# Fitting a nanobody to a HigA antidote protein

How do you cover a surface where tryptophans, leucines and other greasy side chains lie among charged and polar groups? Burying the former is favorable, while burying the latter without a partner is costly. That is the problem posed by this site on a HigA family addiction module antidote protein from Pseudomonadota. All structures and binding changes here are computed predictions, not laboratory measurements.

Target sequence: MRATTDQWNPHWAVHPGEHLAACIGSHGLSRERFARVADIPVETIDAIIGGQHPITLDIAVRIERSLGIMPDLWFILQSKWHRQQKAS

Starting nanobody: QLQLQESGPGLVKPSETLSLTCTVSGGSINNAYNYWGWIRQPPGKGLEWIGHISFGGLTRYEPSLENRVTISVDTSKNQFSLKLSSVTAADTAVYYCARGDLLGDEDHRGQGTLVTVSS

Structure prediction before any mutation:
Amino acid sequence: MRATTDQWNPHWAVHPGEHLAACIGSHGLSRERFARVADIPVETIDAIIGGQHPITLDIAVRIERSLGIMPDLWFILQSKWHRQQKAS
Amino acid sequence: QLQLQESGPGLVKPSETLSLTCTVSGGSINNAYNYWGWIRQPPGKGLEWIGHISFGGLTRYEPSLENRVTISVDTSKNQFSLKLSSVTAADTAVYYCARGDLLGDEDHRGQGTLVTVSS
């Protein structure tokens, strides 16, 4: 089996909320401070991190303005995560 | 241009720890769009995924290797590493470091480095 993008990694899906938490932390921000900077309620951020709330387009745009992360990342991660949850 | 280069000893004694470093140039390892991994190819065999480390430090390892493997990142040196403890002849392989891209399916892989486990 040759080493390609799809084959060297057994399609491990990244939890979108865990990835968001890592991005917030890498910028040296608490959830509360990130909530203020991004203009997103902290309870919504907590729900996203816990997997109870999707990252919508509006939220993804606010993340881009605050952390510089392209919105498409979140949609790709959410699609892969959802697919993995159904397949297992 | 992004480049990945494996480095480390090519000969390791049985029971010792195999230690490799991947140096990343032409791009930052501290990157929310990427994850970083190790694969290997034993002589005459197919490629075997060893593990990877995602942004934020989350690791995932091949279950059969999990108790012997550690992957870590040094962002200050733009490097990530592999440690595989208690090696045997079965661990002789060409080892490759690789970059995964969360946005797409374009990846990069190093040229590979042969590690021989020999008594």

Residues are numbered sequentially along each chain, not by an antibody scheme. Each design is made from the best so far, called the parent, and compared with it. Mutations are always in the binder.

## CDR1 and CDR2 against the target's helices

We begin with Y33L+S54I. In CDR1, Y33 rests on target I69, M70 and L73 and hydrogen-bonds to the M70 backbone, while S54 in CDR2 has no steady partner. When it comes to this pair, predicted binding gets much worse, and the starting design stays the parent. The binder can no longer be placed reliably. Losing the tyrosine's ring and hydroxyl is a plausible cause, but the two mutations cannot be separated.

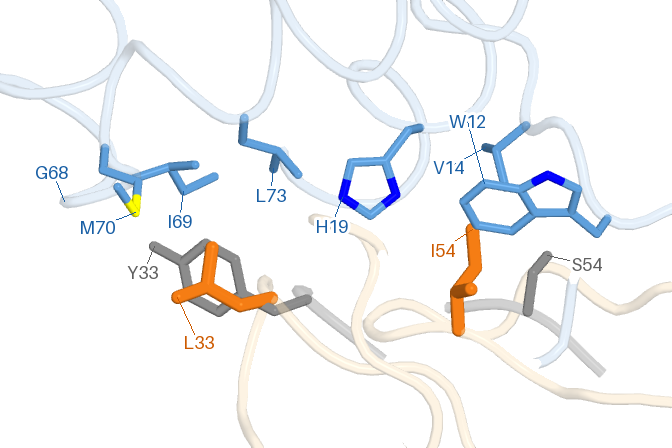
Y33L+S54I near target V14, I69, M70 and L73, with old side chains in gray, new ones in orange and target residues in blue. Here and below, any dashes link polar atoms that lie close in one sampled model; the text follows the consensus of the predictions, so the two can differ.

In F55N+E106H, the CDR2 residue F55 starts out against target H19, A22, C23 and S26, while E106 in CDR3 makes no lasting contact. Per the model, the pair probably impairs recognition severely, and it is set aside. No dependable pose emerges. A small polar amide may cover this helical face poorly, although E106H could also contribute.

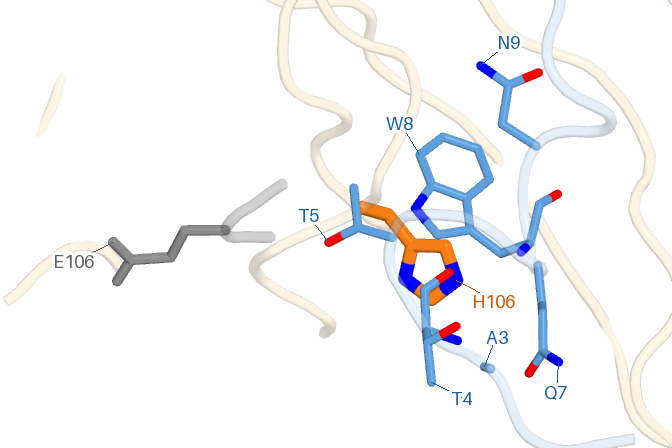
E106H, laid onto the parent's pose, near target T5, Q7 and W8.

## CDR3, CDR2 and the surface around target V14

L102V shortens a CDR3 side chain that touches target L73 and L77. With valine introduced, predicted affinity falls, so leucine stays. V102 still meets both leucines and its backbone hydrogen-bonds to target K80, but the binder shifts. Keeping those contacts with a shorter side chain may compromise the fit elsewhere.

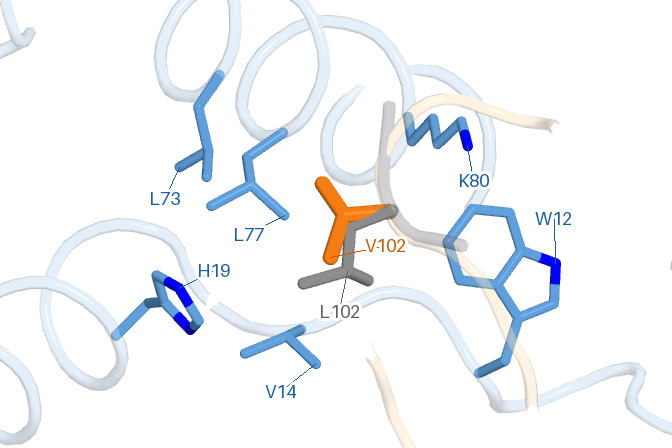
L102V beside target L73, L77 and K80.

S54Y puts an aromatic ring where the CDR2 serine has no regular contact. Here, predicted binding gets better, and this design becomes the parent. Y54 lies against target V14, although binder H52 loses touch with target W12. The ring probably reaches nonpolar surface that serine leaves uncovered.

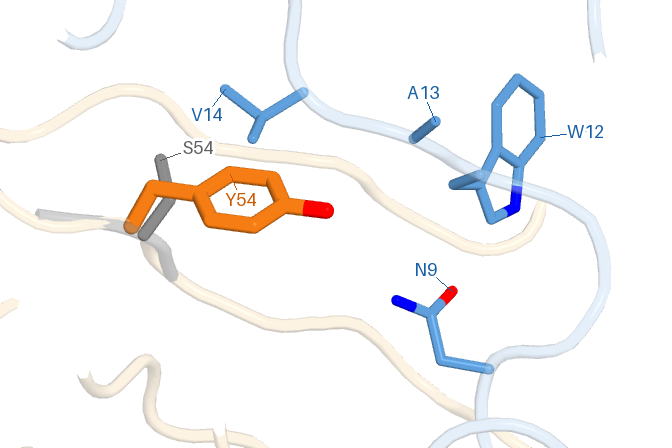
S54Y beside target W12, A13 and V14.

Y33L+L102V changes the tyrosine on target I69, M70 and L73, along with the leucine that now touches target L77 and bonds to K80 through its backbone. The model suggests that recognition is greatly impaired, and neither mutation is kept. L33 only grazes target L73, V102 retains L77, and the shifted binder loses the hydrogen bond from its A32 backbone to target H19. New contacts with target H11 and W12 apparently cannot make up the loss.

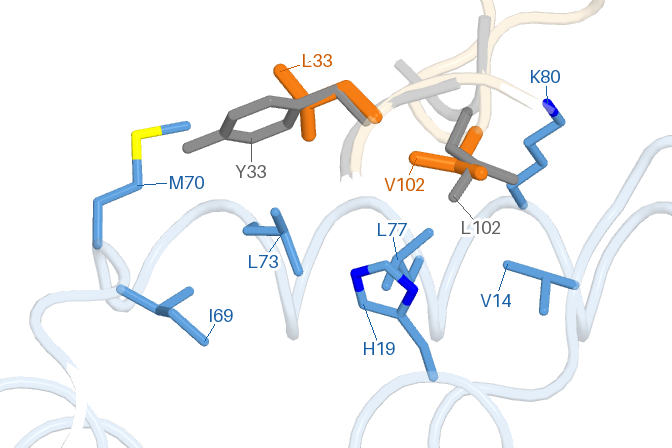
Y33L+L102V with target I69, M70, L73 and L77.

## The helical face around target C23

A32V enlarges a CDR1 residue whose backbone hydrogen-bonds to target H19. With this mutation introduced, computed affinity holds steady, and the parent is unchanged. V32 keeps the bond, which needs no particular side chain, and also reaches target C23. An added contact does not always bring a detectable gain.

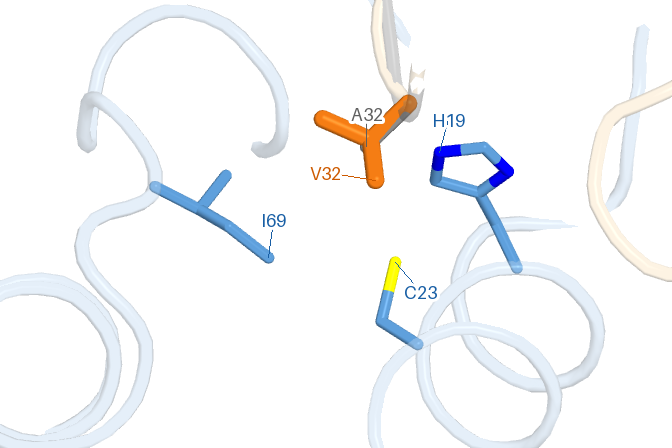
A32V near target H19, C23 and I69.

F55M puts a flexible thioether in place of the ring on target H19, A22, C23 and S26. Predicted binding stays about where it is, so the parent stands. M55 keeps all those partners except H19. Elsewhere, binder A32 gains target I69 and binder L103 loses target M70. Position 55 seems not to require an aromatic ring.

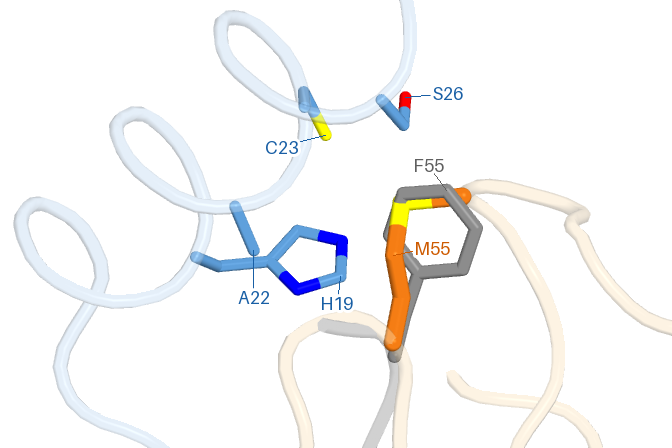
F55M with target H19, A22, C23 and S26.

F55L offers the same patch, from target H19 to S26, a branched aliphatic side chain. Per the model, it probably enhances recognition, and it joins S54Y in the parent. L55 keeps all of the phenylalanine's partners. Binder A32 gains target I69 and binder L102 gains target H19, though binder L103 leaves target M70. The more compact leucine may cover the helix while letting neighboring loops settle.

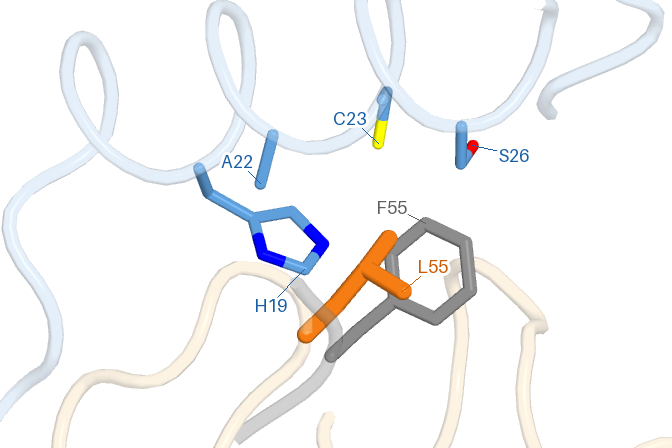
F55L against target H19, A22, C23 and S26.

## CDR3 on the leucine-rich helix, CDR2 on the target's loop

L102D places a carboxylate where the CDR3 leucine meets target H19, L73 and L77. With aspartate introduced, predicted affinity falls steeply, and the mutation is dropped. The model finds no convincing arrangement of the complex. The likely reason is the cost of stripping water from a charge beside the target's leucines.

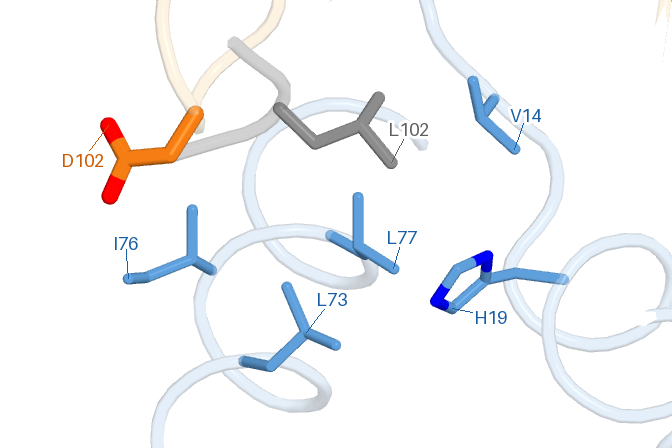
L102D with target H19, L73 and L77.

Y54S returns serine to the position where tyrosine covers target V14. As for this reversal, modelled binding gets much worse, so Y54 stays. Serine finds no steady partner, the pose moves, and binder L55 leaves target H19. Target W12 trades binder W49 and R60 for Y35 and H52. The tyrosine therefore seems to help orient the whole binder.

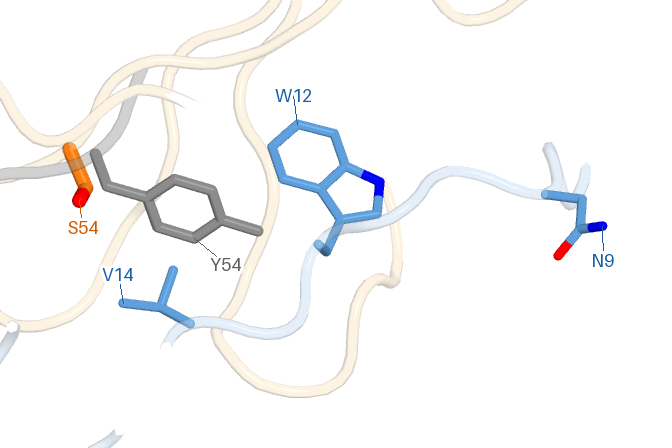
Y54S near target N9, W12 and V14.

L103W enlarges the CDR3 leucine lying on target L73 and I76. According to the model, it probably damages recognition badly, and leucine is retained. There is no trustworthy pose to inspect, but the indole may simply be too bulky. A hydrophobic side chain still has to fit the space available.

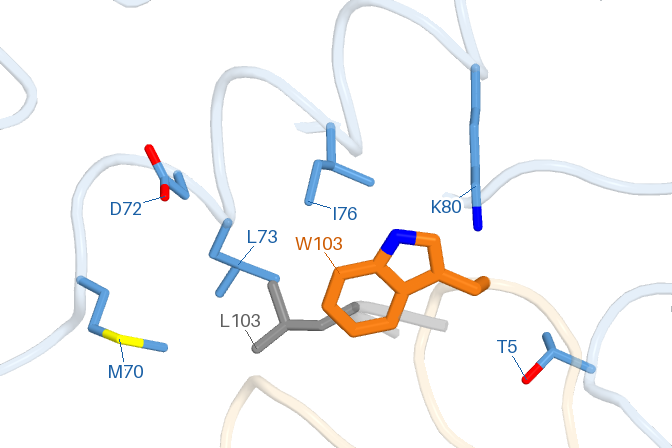
L103W, laid onto the parent's pose, near target M70, L73 and I76.

## The CDR2 contacts from target V14 to S26

L55Y swaps the leucine on target H19, A22, C23 and S26 for a phenol. With tyrosine in place, expected affinity falls, and the parent keeps leucine. Y55 touches only C23 and S26 of that patch, while binder L58 picks up target E18. The longer, polar-tipped side chain probably sits less snugly on the helix.

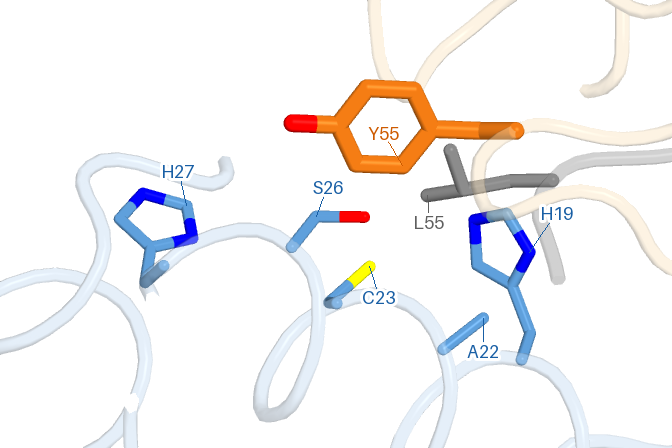
L55Y with target H19, A22, C23, S26 and H27.

L55F+D107P changes that same leucine and a CDR3 aspartate that hydrogen-bonds to target W8. For this combination, predicted binding gets worse, and it is not carried forward. F55 covers the same helical patch, P107 touches target W8 without the bond, and binder A32 loses target I69. The earlier preference for leucine over phenylalanine could explain the decline, leaving proline's share unknown.

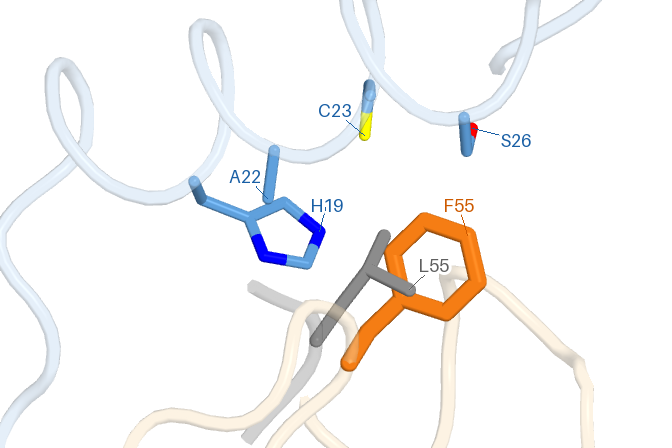
L55F against target H19, A22, C23 and S26.

Y54N replaces the ring on target V14 with a short amide. Per the model, recognition probably suffers greatly, so tyrosine remains. N54 merely brushes target H19, and the binder shifts, separating its L55 from target H19, its L103 from target L73 and its D107 from target W8. Like serine, asparagine seems too small and polar to hold the parent's pose.

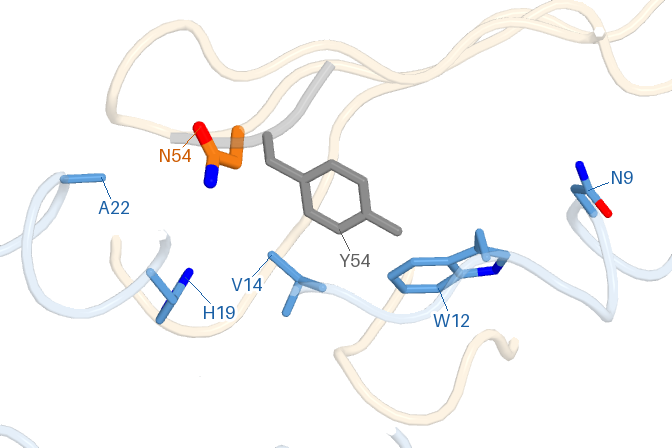
Y54N near target W12, V14 and H19.

## The target's N-terminal segment and the helical patches

A32V+D107V alters two separate regions. Binder A32 touches target I69 and bonds to H19 through its backbone, while binder D107 hydrogen-bonds to target W8. With both valines introduced, predicted affinity rises, making this the parent. V32 adds target C23, and V107 lies against target W8. Binder L103 regains target M70, and the binder's G104 backbone bonds to target K80. A32V alone is neutral in an earlier parent, which hints that nonpolar contact with W8 helps, but D107V is never tested alone and the gain belongs to the pair.

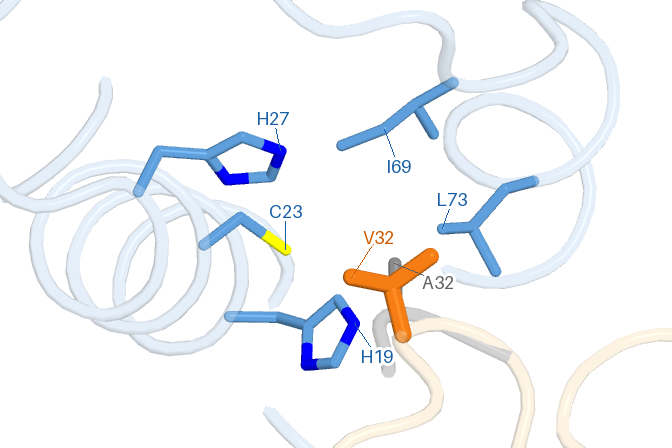
A32V among target H19, C23 and I69.

E106L+V107F replaces a glutamate that now forms a salt bridge with target R2, and the valine on target W8. When it comes to these mutations, computed binding stays about the same, and the parent stands. L106 scarcely reaches target A3, while F107 meets target T5 and W8, and other binder residues gain contact with target Q7 and W8. The extra packing may offset the lost salt bridge.

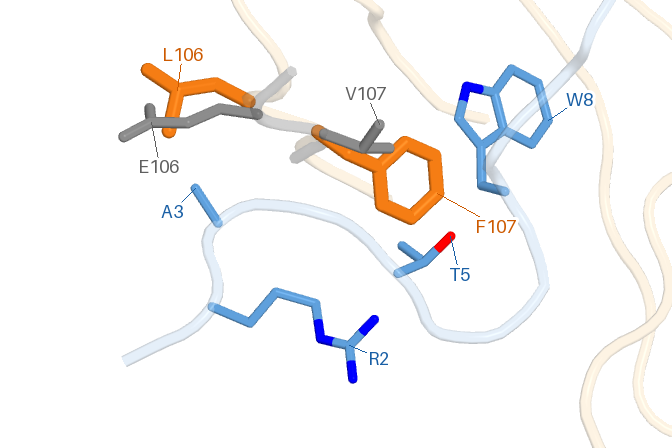
E106L+V107F with target R2, A3, T5 and W8.

Y54I+L102M changes the tyrosine on target V14 and the leucine on target H19, L73 and L77. The model indicates a probable large loss of recognition, and both are discarded. I54 and M102 keep those partners and add others, yet binder L55 loses target H19 and A22, and binder L103 loses target M70. The new shapes may displace their neighbors, but the contacts do not fully explain so large a drop.

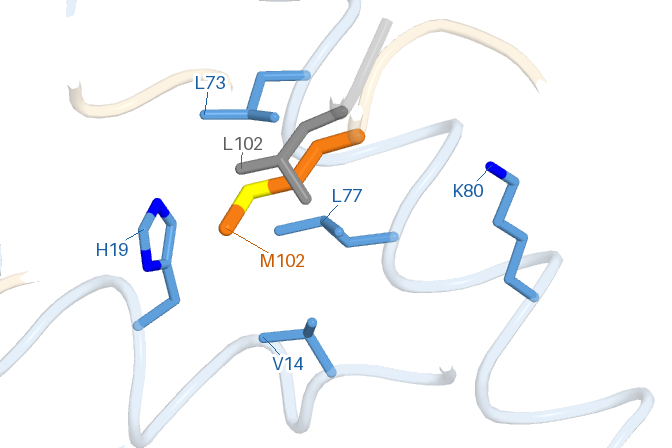
L102M among target V14, H19, L73, L77 and K80.

A98V adds bulk at the base of CDR3, where alanine touches target W8. With valine here, predicted affinity holds steady, and the parent keeps alanine. V98 has no consistent target contact, binder V107 leaves target W8, and binder W49 leaves target W12. The contacts do not explain why these losses cost so little.

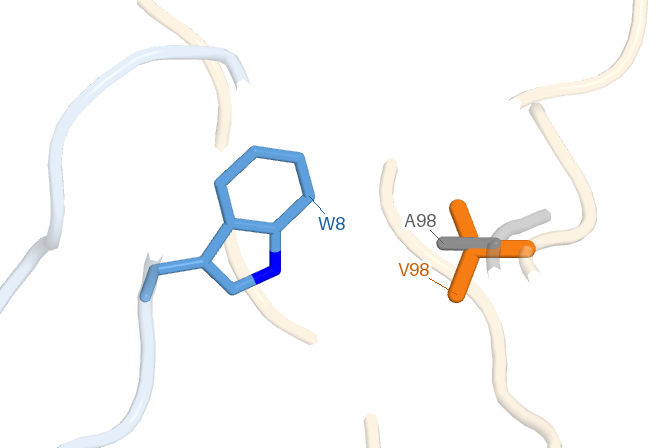
A98V near target W8.

Y54I+L103E changes the ring on target V14 and the leucine on target M70, L73 and I76. In this case, predicted binding gets worse, and the parent is retained. I54 still touches target V14, while E103 keeps target L73 and I76 and hydrogen-bonds to the L73 backbone. Its contact with target M70 disappears, as does the bond from binder G104 to target K80. Partly burying a charge may cost more than the new bond returns, though Y54I could share the responsibility.

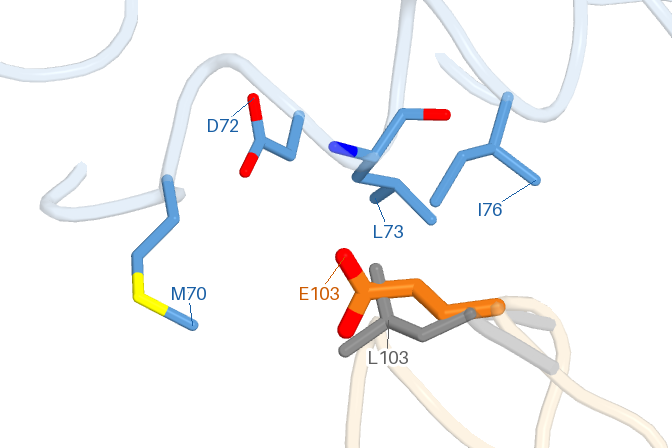
L103E beside target M70, D72, L73 and I76.

## The interface as a whole

The best design of the series is A32V+S54Y+F55L+D107V. It is predicted to bind far better than the start, with a confidently modelled interface.

Its sequence: QLQLQESGPGLVKPSETLSLTCTVSGGSINNVYNYWGWIRQPPGKGLEWIGHIYLGGLTRYEPSLENRVTISVDTSKNQFSLKLSSVTAADTAVYYCARGDLLGDEVHRGQGTLVTVSS

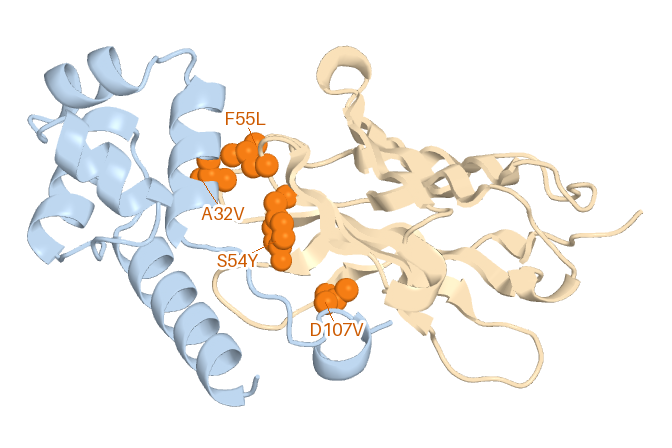
The whole final complex, with the target in pale blue, the binder in pale orange and side chains that differ from the start as orange spheres.

The predictions favor a binder that covers this target's nonpolar patches with side chains of matching size. The clearest evidence is in CDR2, with tyrosine at 54 over target V14 and leucine at 55 against target H19, A22, C23 and S26. In CDR3, leucines at 102 and 103 suit the helix bearing target L73, I76 and L77. In CDR1, Y33 supplies packing and a hydrogen bond to the target M70 backbone, although its replacement is tested only in pairs.

Valines at binder positions 32 and 107 are favored together, meeting target C23 and W8 respectively. The region around target W8, also held by binder framework residues I39, W49 and R109, appears more tolerant, accepting A98V or E106L+V107F with little predicted change.

The predictions argue against small polar residues at binder position 54, aromatic rings in place of L55, valine or aspartate at 102, and tryptophan at 103. Isoleucine at 54, asparagine at 55, methionine at 102 and glutamate at 103 are suspect too, but only from paired mutations. Above all, they favor side chains that fit their own patch while leaving the neighboring loops seated on theirs.